The target is an antitoxin Xre/MbcA/ParS toxin-binding domain-containing protein from Ferrovibrio sp.; the sequence used may be a single domain of it. Proteins of this kind belong to toxin-antitoxin systems, in which an antitoxin holds a partner toxin in check.

Target sequence: MEFLQETVDILGGRTVFHRRFDTPRQFDQAVRQGLPATSIASLQLGYGIRPQSILPDSTWKRRQKAGRLSPDESDKAVRIGHVLALARHVLGDDAMVRSFLNHPHPELAGDQPVNAILSEIGAREVEAILWRIFYGLPA

The site combined helical residues (H89, V90, L91, A95, M96, F100 and R132 to Y135) with loop residues (G92, D93, H103, H105, P106, E107 and the chain end, G136 to A139). It offered nonpolar surface, exposed backbone and a few charges.

The binder was an antibody Fv, a heavy-chain and a light-chain variable domain, numbered sequentially along each chain.

Starting design: VH: QVQLQESGPGLVKPSETLSLTCSVSGASVNDANLIWIRQPAGKGLEWIGRFTQDGVFLYNPSLRSRVTMSVDTSKNQFSLKLTSVTAADTAVYYCARTRDDDSGGIALAYWGQGTLVTVSS VL: DIQMTQSPATLSASVGDRVSITCRASQSINNMLAWYQQKPGKAPKLLIYKASTLQSGVPSRFSGSGSGSEFTLTISSLQPDDFAIYYCQQLRGRSLTFGQGTKVEIK

Here is the predicted structure of the unmutated complex.
């Protein structure tokens, strides 16, 4: 998995996971068991992605009390984290990433990248935009 | 014809801010990638930052903490600010633009004439 | 970042000579390489992009070759106007990385 360490760091790193992940398989095993609920809090704290955008509010309250996400919720958090890791790689720092996430984009039919990355198709569209920026290719 | 012209003070005091403007004619600032590049006397070329057609600014990591770029679409201008300058920032500063079509990537077909900025007390 | 290394640093030649300048990338860049010419007191001028494509208005005595990580700029018959510094630039990365330059001077 490209950007494994960056993805883990975006989801809170050692503060959240209390361990290191040396391989994608090790991290996949953690995802299948359910990531700590604080990994979603890390996305909000770092990039303004509200937990209610990822899962229903009542479910989020339950996950905070239980301390863990479901496997499906964890997989979605990883997908979002991976796109953010790519954005950091392309744009250079978190301030630039946040600016990009909140700016409506014509290639997204005027949608903001922060909203688009919440779905599988939207995440792929944002990745394509980021790679075009990286290589200096026109849209 | 696309033309680029740099303007700004030629002399800047240490610790102050270097400010330069690139005026673009013959095309919109949004039509291609625009780049600030500098060249110290007798040395190679160093990119400072790049503005993309997606409205994104990308910065050289070595300068990122001191560099801000902006675009004024109403004046068709691309601007650079470099803070806390030292003698090491003395260089000729160029603005440059990619080719009109997409076939060359970030190959720089258009360059301004360059402006010398000297950092001295 | 992709590092670009040119050789030689200085090349002495006579009018009419065939000269070649080599540029090496620290990792593969496919054909994503440009060549520039710079004369004293002037901005660089784009000569070649995508390794071998001649920019409009550039004389046909300039040619480029190579792919992957090793590239060559060739001037088939050196003219007085060709004494200058030549730079390569990778076109593949986020950064605009240039070689350190090759000076072509009169023998």
């Amino acid at each position: 998995m490209e950007f494994l360490q960056e993805t883990v760091d975006i989801l809170g790193g050692r503060t959240v996971f209390h361990r290191r992940f040396d391989t994608p398989r090790q991290f996949d095993q953690a995802v299948r068991q359910g990531l700590p609920a604080t990994s979603i809090a890390s996305l909000q704290l770092g990039y303004g992605i509200r937990p209610q955008s990822i899962l229903p509010d009542s479910t989020w309250k339950r996950r905070q009390k239980a301390g863990r996400l479901s496997p499906d919720e964890s997989d979605k958090a990883v997908r979002i984290g991976h796109v953010l890791a790519l954005a950091r790689h392309v744009l250079g720092d978190d301030a630039m990433v946040r600016s990009f996430l909140n700016h409506p984009h014509p290639e997204l039919a005027g949608d903001q990248p922060v909203n688009a990355i919440l779905s599988e198709i939207g995440a792929r569209e944002v990745e394509a935009i980021l790679w075009r920026i990286f290589y200096g290719l026109p849209a | 014809q696309v033309q680029l012209q740099e303007s700004g003070p030629g002399l800047v005091k240490p610790s102050e801010t270097l400010s330069l403007t690139c005026s673009v004619s013959g095309a919109s600032v949004n039509d291609a990638n625009l780049i600030w590049i500098r060249q110290p006397a007798g040395k190679g070329l160093e990119w400072i930052g790049r503005f993309t057609q997606d409205g994104v600014f990308l910065y050289n990591p070595s300068l990122r903490s001191r560099v801000t770029m902006s675009v004024d679409t109403s004046k068709n201008q691309f601007s650079l600010k470099l803070t806390s300058v030292t003698a090491a920032d003395t260089a000729v500063y160029y603005c440059a633009r990619t080719r009109d079509d997409d076939s060359g990537g970030i190959a720089l077909a258009y360059w301004g004439q360059g402006t010398l900025v000297t950092v001295s007390s | 970042d992709i590092q670009m290394t040119q050789s030689p640093a200085t090349l002495s030649a006579s009018v009419g000579d065939r000269v070649s300048i080599t540029c090496r990338a620290s990792q593969s860049i496919n054909n994503m390489l440009a060549w520039y010419q710079q004369k004293p007191g002037k901005a660089p001028k784009l000569l070649i992009y995508k390794a071998s494509t001649l920019q409009s208005g550039v004389p046909s005595r300039f040619s480029g070759s190579g792919s992957g990580s090793e590239f060559t700029l060739t001037i088939s018959s050196l003219q007085p106007d060709d004494f200058a510094i030549y730079y390569c630039q990778q076109l593949r990365g986020r950064s605009l990385t240039f070689g350190q330059g090759t000076k072509v001077e009169i023998k």

The structures and the binding outcomes below were all computed, not measured, and experiments might disagree with them.

In the starting model, heavy-chain R50 hydrogen-bonded to the backbone of target I133 and F134, and heavy-chain D54 to target H105. Heavy-chain V56 and L58 lay against target I133, Y59 against M96, and R64 formed a salt bridge with D93. Heavy-chain D102 and I106 met target P138 and G136. On the light chain, R92 lay against target Y135, while R94 hydrogen-bonded to the backbone of V90 and L91.

Trial 1 made one change, heavy-chain T52Y. T52, in CDR-H2, had only grazed target I133.
T52Y: binding was predicted to improve greatly over the current lead, so the change was kept. Y52 now lay against target R132, I133, G136 and L137, and its side chain hydrogen-bonded to the backbone of L137. Heavy-chain N33 gained a hydrogen bond to the backbone of G136, while D54 lost its bond to H105. The likely reason is that tyrosine offers a broad aromatic face plus a polar hydroxyl, where threonine is small.

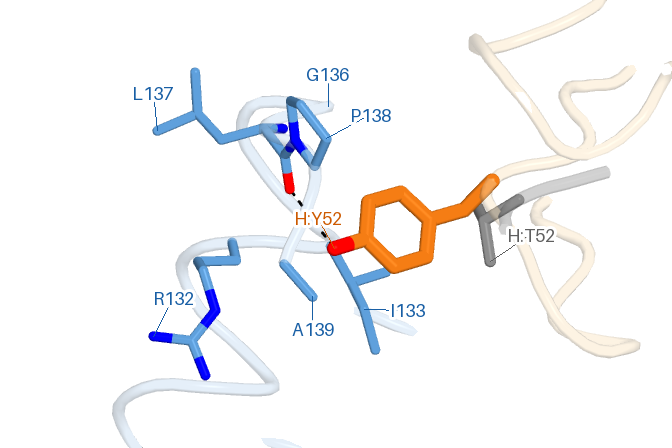
Close-up of heavy-chain T52Y, with the old side chain in gray, the new one in orange and target residues, including R132, I133, G136 and L137, in blue. The close-ups each come from a single predicted structure, whose polar contacts are dashed; the text counts only contacts that most of the models share.

Trial 2 combined heavy-chain Q53T + heavy-chain S103Y + light-chain L96I. Q53 made slight contact with target P138 and A139; S103 and L96 had no steady contact with the target.
Our calculations indicated that the trio strongly disfavored complex formation with the target, and the current lead stayed as it was. None of the three new residues could be placed reliably against the target, so the contacts gave no explanation, and the trial could not say which change was responsible.

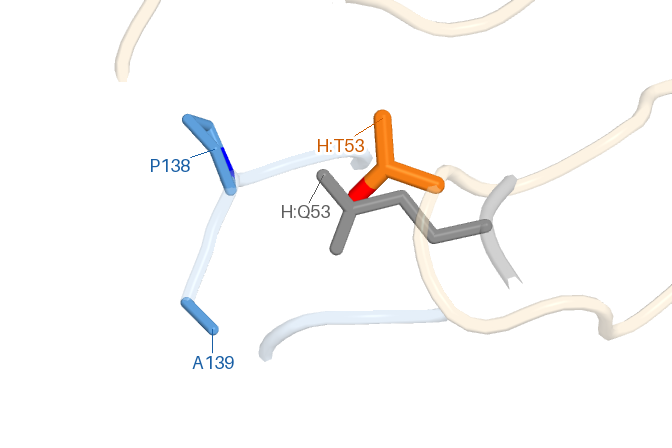
Close-up of heavy-chain Q53T, laid onto the earlier design's pose, near target P138 and A139.

Trial 3 made one change, heavy-chain D54E. In the current lead, D54 only skimmed target H103 and P106.
The D54E variant showed essentially unchanged predicted binding, and it was not carried forward. E54 had no steady contact with the target. Heavy-chain N33 no longer lay against G136, though nothing suggested this mattered much. Aspartate and glutamate carry the same charge, and neither was firmly engaged here, which probably explains the small effect.

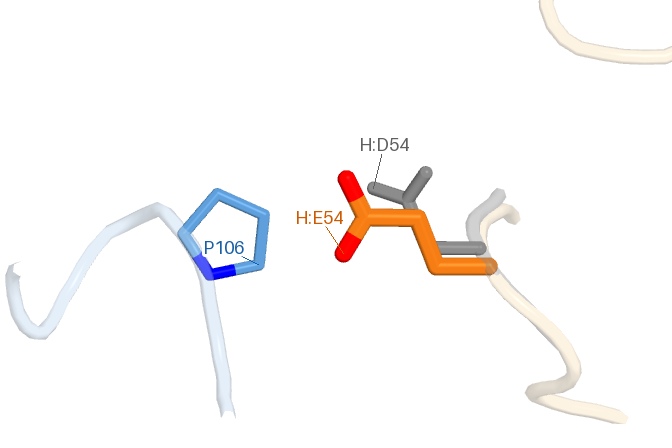
Close-up of heavy-chain D54E near target P106.

Trial 4 combined heavy-chain Q53T + D54E + D102S. Q53 and D54 each made only slight contact, with target P138 and A139 and with H103 and P106 respectively. D102, in CDR-H3, rested against L137 and P138.
The triple variant should bind the target more tightly than the current lead, according to the prediction, and all three changes were kept. T53 touched H105 lightly, E54 touched H103 lightly, and S102 kept only P138. Contacts were lost overall, so they do not explain the gain. D54E alone had been neutral, which points to Q53T, D102S or the combination. One possibility is that uncharged serine suits the nonpolar surface of L137 and P138 better than aspartate does.

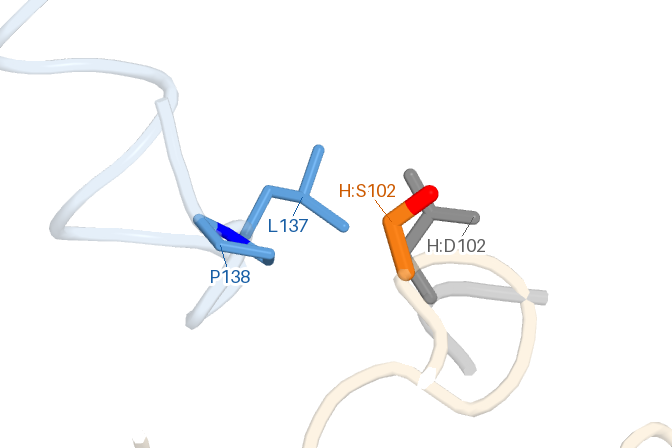
Close-up of heavy-chain D102S near target L137 and P138.

Trial 5 combined heavy-chain Y52T + G104S. Y52 covered target R132, I133, G136 and L137 and hydrogen-bonded to the backbone of L137; G104 had no steady contact.
Make Y52T + G104S in this binder and predicted binding goes down; the current lead stood. T52 reached only I133, and S104 still touched nothing steadily. Heavy-chain T53 picked up a hydrogen bond to the backbone of L137 and E54 one to H105, although E54 also came close to the like charge of E107. These gains apparently did not make up for the tyrosine's lost surface.

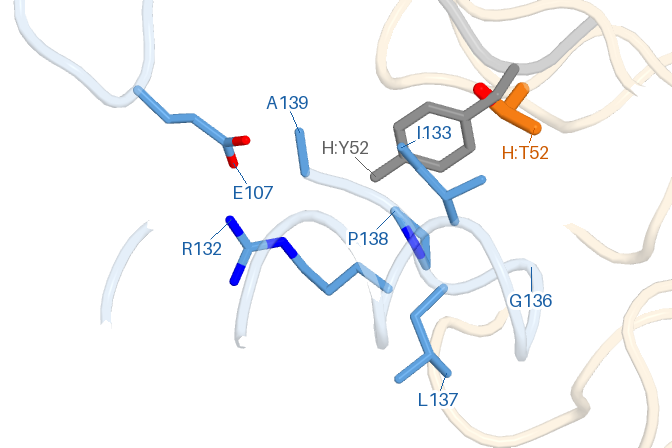
Close-up of heavy-chain Y52T near target residues including R132, I133, G136 and L137.

Trial 6 combined heavy-chain R99E + S103Y, both in CDR-H3. Neither R99 nor S103 had steady contact with the target.
R99E + S103Y: predicted binding held about steady versus the current lead, and neither change was kept. E99 remained out of contact and Y103 only brushed L137. Even a reversal of charge at 99 had little visible consequence, probably because that side chain does not meet the target. The result also makes S103Y a less likely sole cause of the collapse in trial 2, although the background had since changed.

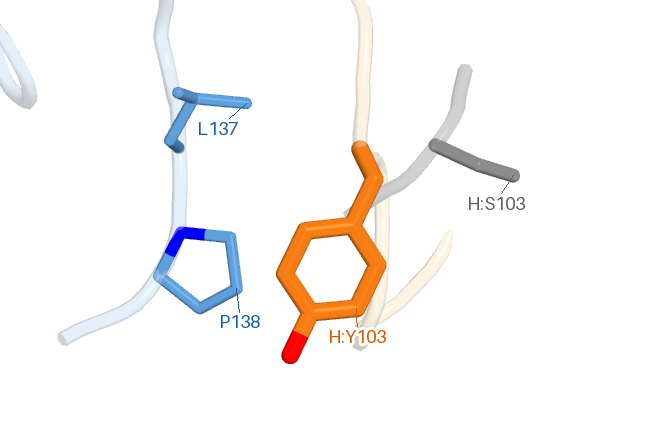
Close-up of heavy-chain S103Y near target L137 and P138.

Trial 7 combined heavy-chain Y52E + T53I + E54D. Y52 held its broad contact and its hydrogen bond to the backbone of target L137, while T53 grazed H105 and E54 grazed H103.
Our calculations indicated that this combination strongly disfavored complex formation with the target, and the current lead was retained. No reliable placement emerged for the three new residues. The likeliest weak point is position 52, where glutamate replaces an aromatic ring with a charged, non-aromatic chain beside I133 and L137, but the changes were not separated.

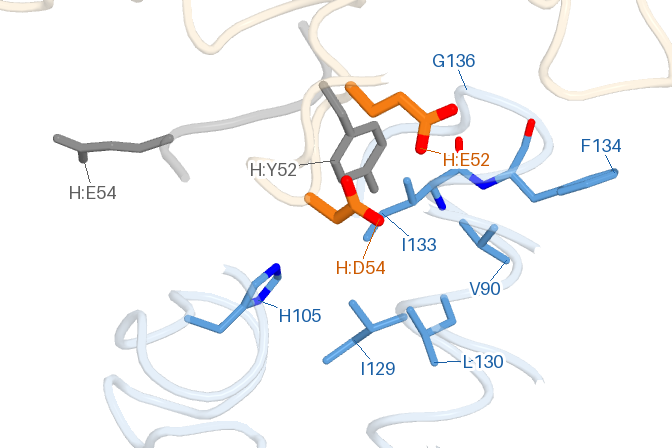
Close-up of heavy-chain Y52E and E54D, laid onto the earlier design's pose, near target residues including H105, I133 and G136.

Trial 8 combined heavy-chain Y52F + G105V. Y52 had the contacts just described; G105, in CDR-H3, lightly touched target Y135, G136 and L137.
The Y52F + G105V variant showed much poorer predicted binding, and the current lead stayed. F52 still covered R132, I133, G136 and L137, but the hydrogen bond to the backbone of L137 was gone. V105 kept only a light touch on Y135, while heavy-chain I106 gained contact with Y135 and G136. Losing the tyrosine hydroxyl may have contributed, but the contacts do not account for so large a drop, and G105V may share the blame.

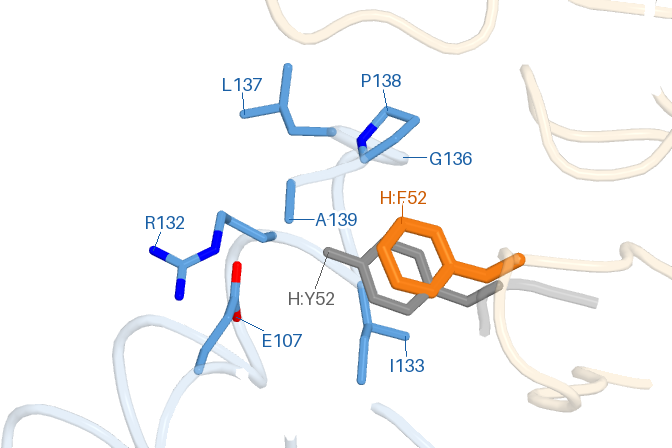
Close-up of heavy-chain Y52F near target residues including R132, I133, G136 and L137.

Trial 9 combined heavy-chain L58F + heavy-chain Y59G + light-chain G93R. L58 lay against target I133, Y59 against M96, and G93 lightly touched F134.
By prediction, the triple variant should bind the target far less tightly than the current lead, which was left unchanged. None of the new residues settled into a dependable position. Y59G removed the whole side chain that had covered M96, a plausible source of loss, but the larger residues at 58 and 93 cannot be excluded.

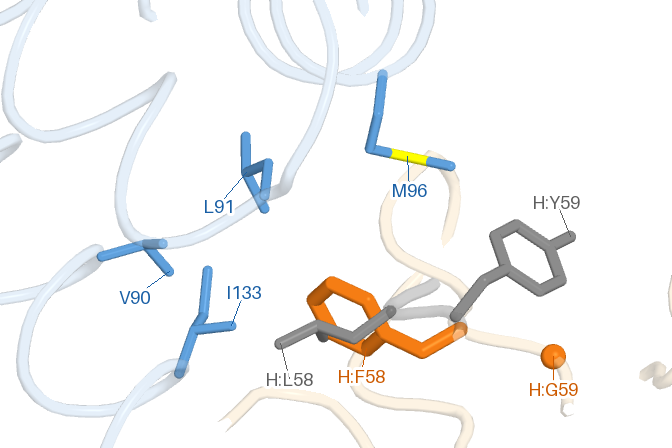
Close-up of heavy-chain L58F and Y59G near target V90, L91, M96 and I133.

Trial 10 made one change, light-chain R94G. R94, in CDR-L3, hydrogen-bonded through its side chain to the backbone of target V90 and L91 and lay against V90 and F134.
Make R94G in this binder and predicted binding goes down, so the arginine stayed. G94 retained a backbone-to-backbone hydrogen bond with F134 and nothing else of note. With only this change made, the loss can be assigned to it: glycine has no side chain to replace arginine's hydrogen bonds and contact.

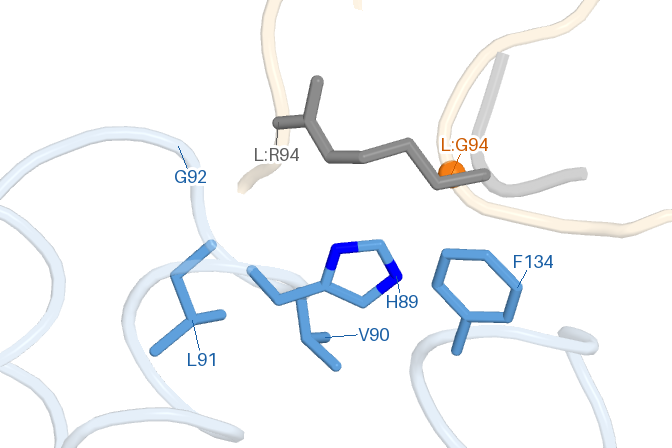
Close-up of light-chain R94G near target H89, V90, L91, G92 and F134.

Trial 11 combined heavy-chain N33Y + heavy-chain L58I + light-chain R92H. N33, in CDR-H1, hydrogen-bonded to the backbone of target G136; L58 lay against I133; R92 made slight contact with F134 and Y135.
N33Y + L58I + R92H: binding was predicted to deteriorate sharply versus the current lead, which stood. Y33 hydrogen-bonded to the backbone of R132 and I133 and covered G136 and L137, I58 moved to L91, and H92 lay against Y135. Meanwhile Y52 lost its contact with R132 and its hydrogen bond to L137. Perhaps the bulky Y33 gained its contacts at the expense of Y52, though the three changes remain entangled.

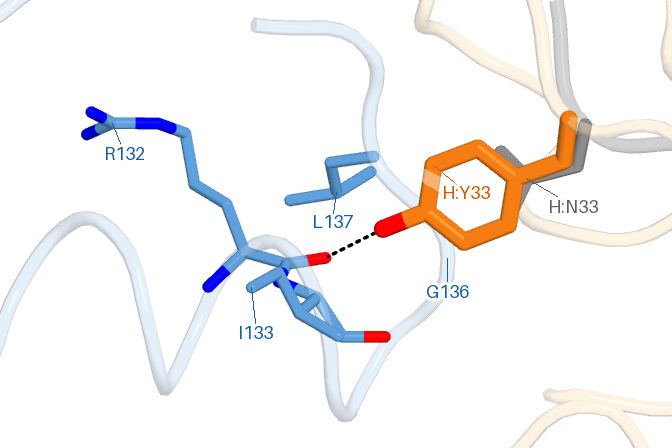
Close-up of heavy-chain N33Y near target R132, I133, G136 and L137.

Trial 12 combined heavy-chain R50N + heavy-chain G105D + light-chain R94P. R50 hydrogen-bonded to the backbone of target I133 and F134, G105 lightly touched Y135, G136 and L137, and R94 held the backbone of V90 and L91.
Our calculations indicated that these changes strongly disfavored complex formation with the target, and none was adopted. The new residues had no trustworthy placement. Two arginines that bonded to the target's backbone had been replaced by shorter, uncharged residues, a probable part of the loss; the share due to G105D is unknown.

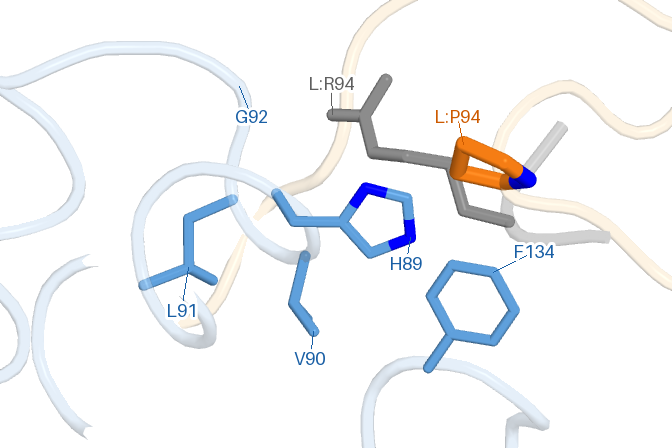
Close-up of light-chain R94P, laid onto the earlier design's pose, near target H89, V90, L91, G92 and F134.

Trial 13 combined heavy-chain D101G + light-chain L91H + light-chain R92G. D101 and L91 had no steady contact with the target, and R92 made slight contact with F134 and Y135.
The triple variant showed better predicted binding and became the current lead. G101 now brushed P138, H91 brushed Y135, and G92 kept the slight contacts of its predecessor. Elsewhere, heavy-chain R64 reached M96 and I106 met Y135 and G136. The large, charged side chain of R92 was apparently dispensable, but the gain cannot be divided among the three changes.

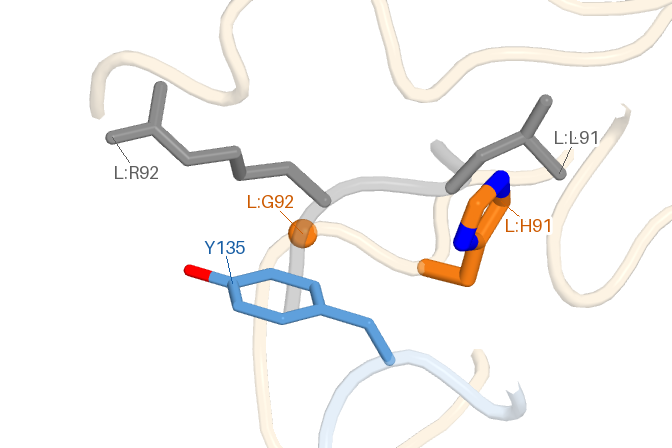
Close-up of light-chain R92G and L91H near target Y135.

Trial 14 combined heavy-chain N30T + A107V. Neither N30, in CDR-H1, nor A107, in CDR-H3, had steady contact with the target.
The N30T + A107V variant should bind the target more tightly than the current lead, the model predicted, and both changes were kept. T30 and V107 still made no steady contact, and heavy-chain S102 even lost its hold on P138. The contacts therefore leave the improvement unexplained. Any effect may be indirect, through the antibody itself.

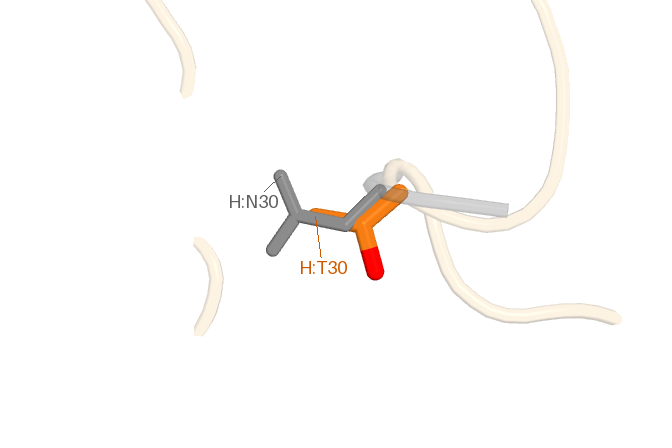
Close-up of heavy-chain N30T, with no target residue close enough to be drawn.

Trial 15 combined heavy-chain Y52T + E54D. In the current lead, Y52 hydrogen-bonded to target E107 as well as to the backbone of L137, and covered R132, I133, G136 and L137. E54 only grazed H103.
Make Y52T + E54D in this binder and predicted binding goes down; the current lead was kept. T52 barely reached I133. D54 gained a hydrogen bond to H105, a salt bridge with R132 and contact with I133, but N33 lost its hydrogen bond to G136 and V56 its contact with I133. The new charged contact evidently did not offset the loss of the tyrosine and its neighbors' contacts.

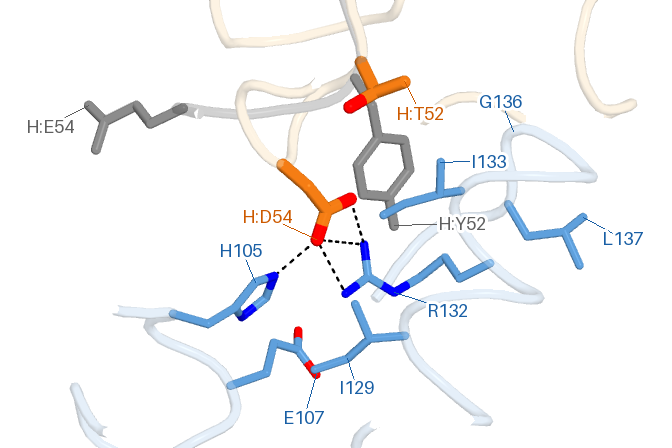
Close-up of heavy-chain Y52T and E54D near target residues including H105, E107, R132 and I133.

Trial 16 combined heavy-chain R50W + Y52F + G105L. R50 hydrogen-bonded to the backbone of target I133 and F134, Y52 had the contacts given in the previous trial, and G105 touched Y135 and L137 lightly.
R50W + Y52F + G105L: binding was predicted to deteriorate severely versus the current lead, which remained in place. The new residues could not be positioned with confidence. Tryptophan lacks arginine's charge and much of its hydrogen-bonding capacity, so R50W probably contributed, but the three effects cannot be separated.

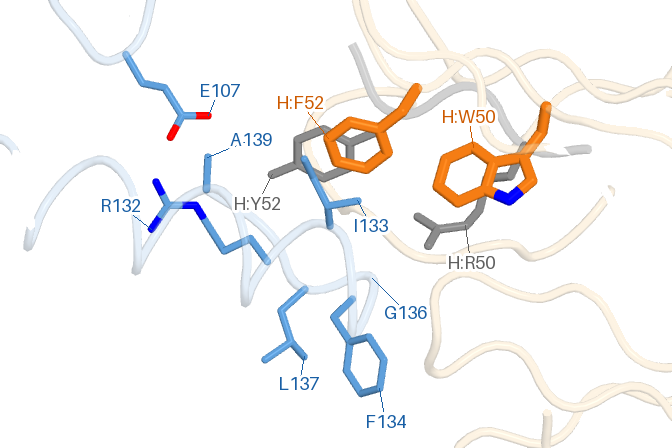
Close-up of heavy-chain Y52F and R50W near target residues including E107, I133, F134 and L137.

The best design overall was the one from trial 14, carrying heavy-chain N30T, T52Y, Q53T, D54E, D101G, D102S and A107V with light-chain L91H and R92G. Its predicted binding was far better than that of the starting design.

Final design: VH: QVQLQESGPGLVKPSETLSLTCSVSGASVTDANLIWIRQPAGKGLEWIGRFYTEGVFLYNPSLRSRVTMSVDTSKNQFSLKLTSVTAADTAVYYCARTRDGSSGGIVLAYWGQGTLVTVSS VL: DIQMTQSPATLSASVGDRVSITCRASQSINNMLAWYQQKPGKAPKLLIYKASTLQSGVPSRFSGSGSGSEFTLTISSLQPDDFAIYYCQQHGGRSLTFGQGTKVEIK

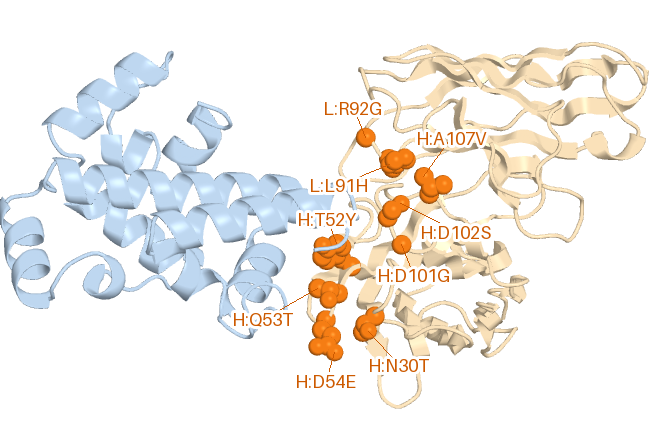
The whole final complex, with the target in pale blue, the binder in pale orange and the side chains that differ from the start shown as orange spheres.

Taken together, the predictions favored a binder that covered the target's nonpolar patch while bonding to its exposed backbone. Heavy-chain position 52 was the clearest case: tyrosine helped greatly on its own, and every replacement tried afterward (threonine, glutamate, phenylalanine) came with a loss, though always alongside other changes. An aromatic side chain with a hydroxyl suited I133, G136, L137 and E107 best.

Light-chain position 94 favored arginine, whose removal alone weakened predicted binding. Heavy-chain R50 seemed to do a similar job at I133 and F134, and the predictions favored keeping it, although it was changed only in company. The same caution applied to N33, which bonded to the backbone of G136, and to the L58 and Y59 pair, which covered I133 and M96. Heavy-chain V56, I106 and R64 were never varied; they supplied nonpolar contact with I133, Y135 and G136, and a positive charge for D93.

Heavy-chain position 54 tolerated either acid, and light-chain position 92 did not appear to need its arginine. The predictions advised against trading Y52 for a small or charged residue and against giving up the arginines at heavy-chain 50 and light-chain 94. They also counseled caution at heavy-chain G105, where valine, aspartate and leucine each appeared in a sharply weakened combination, never alone.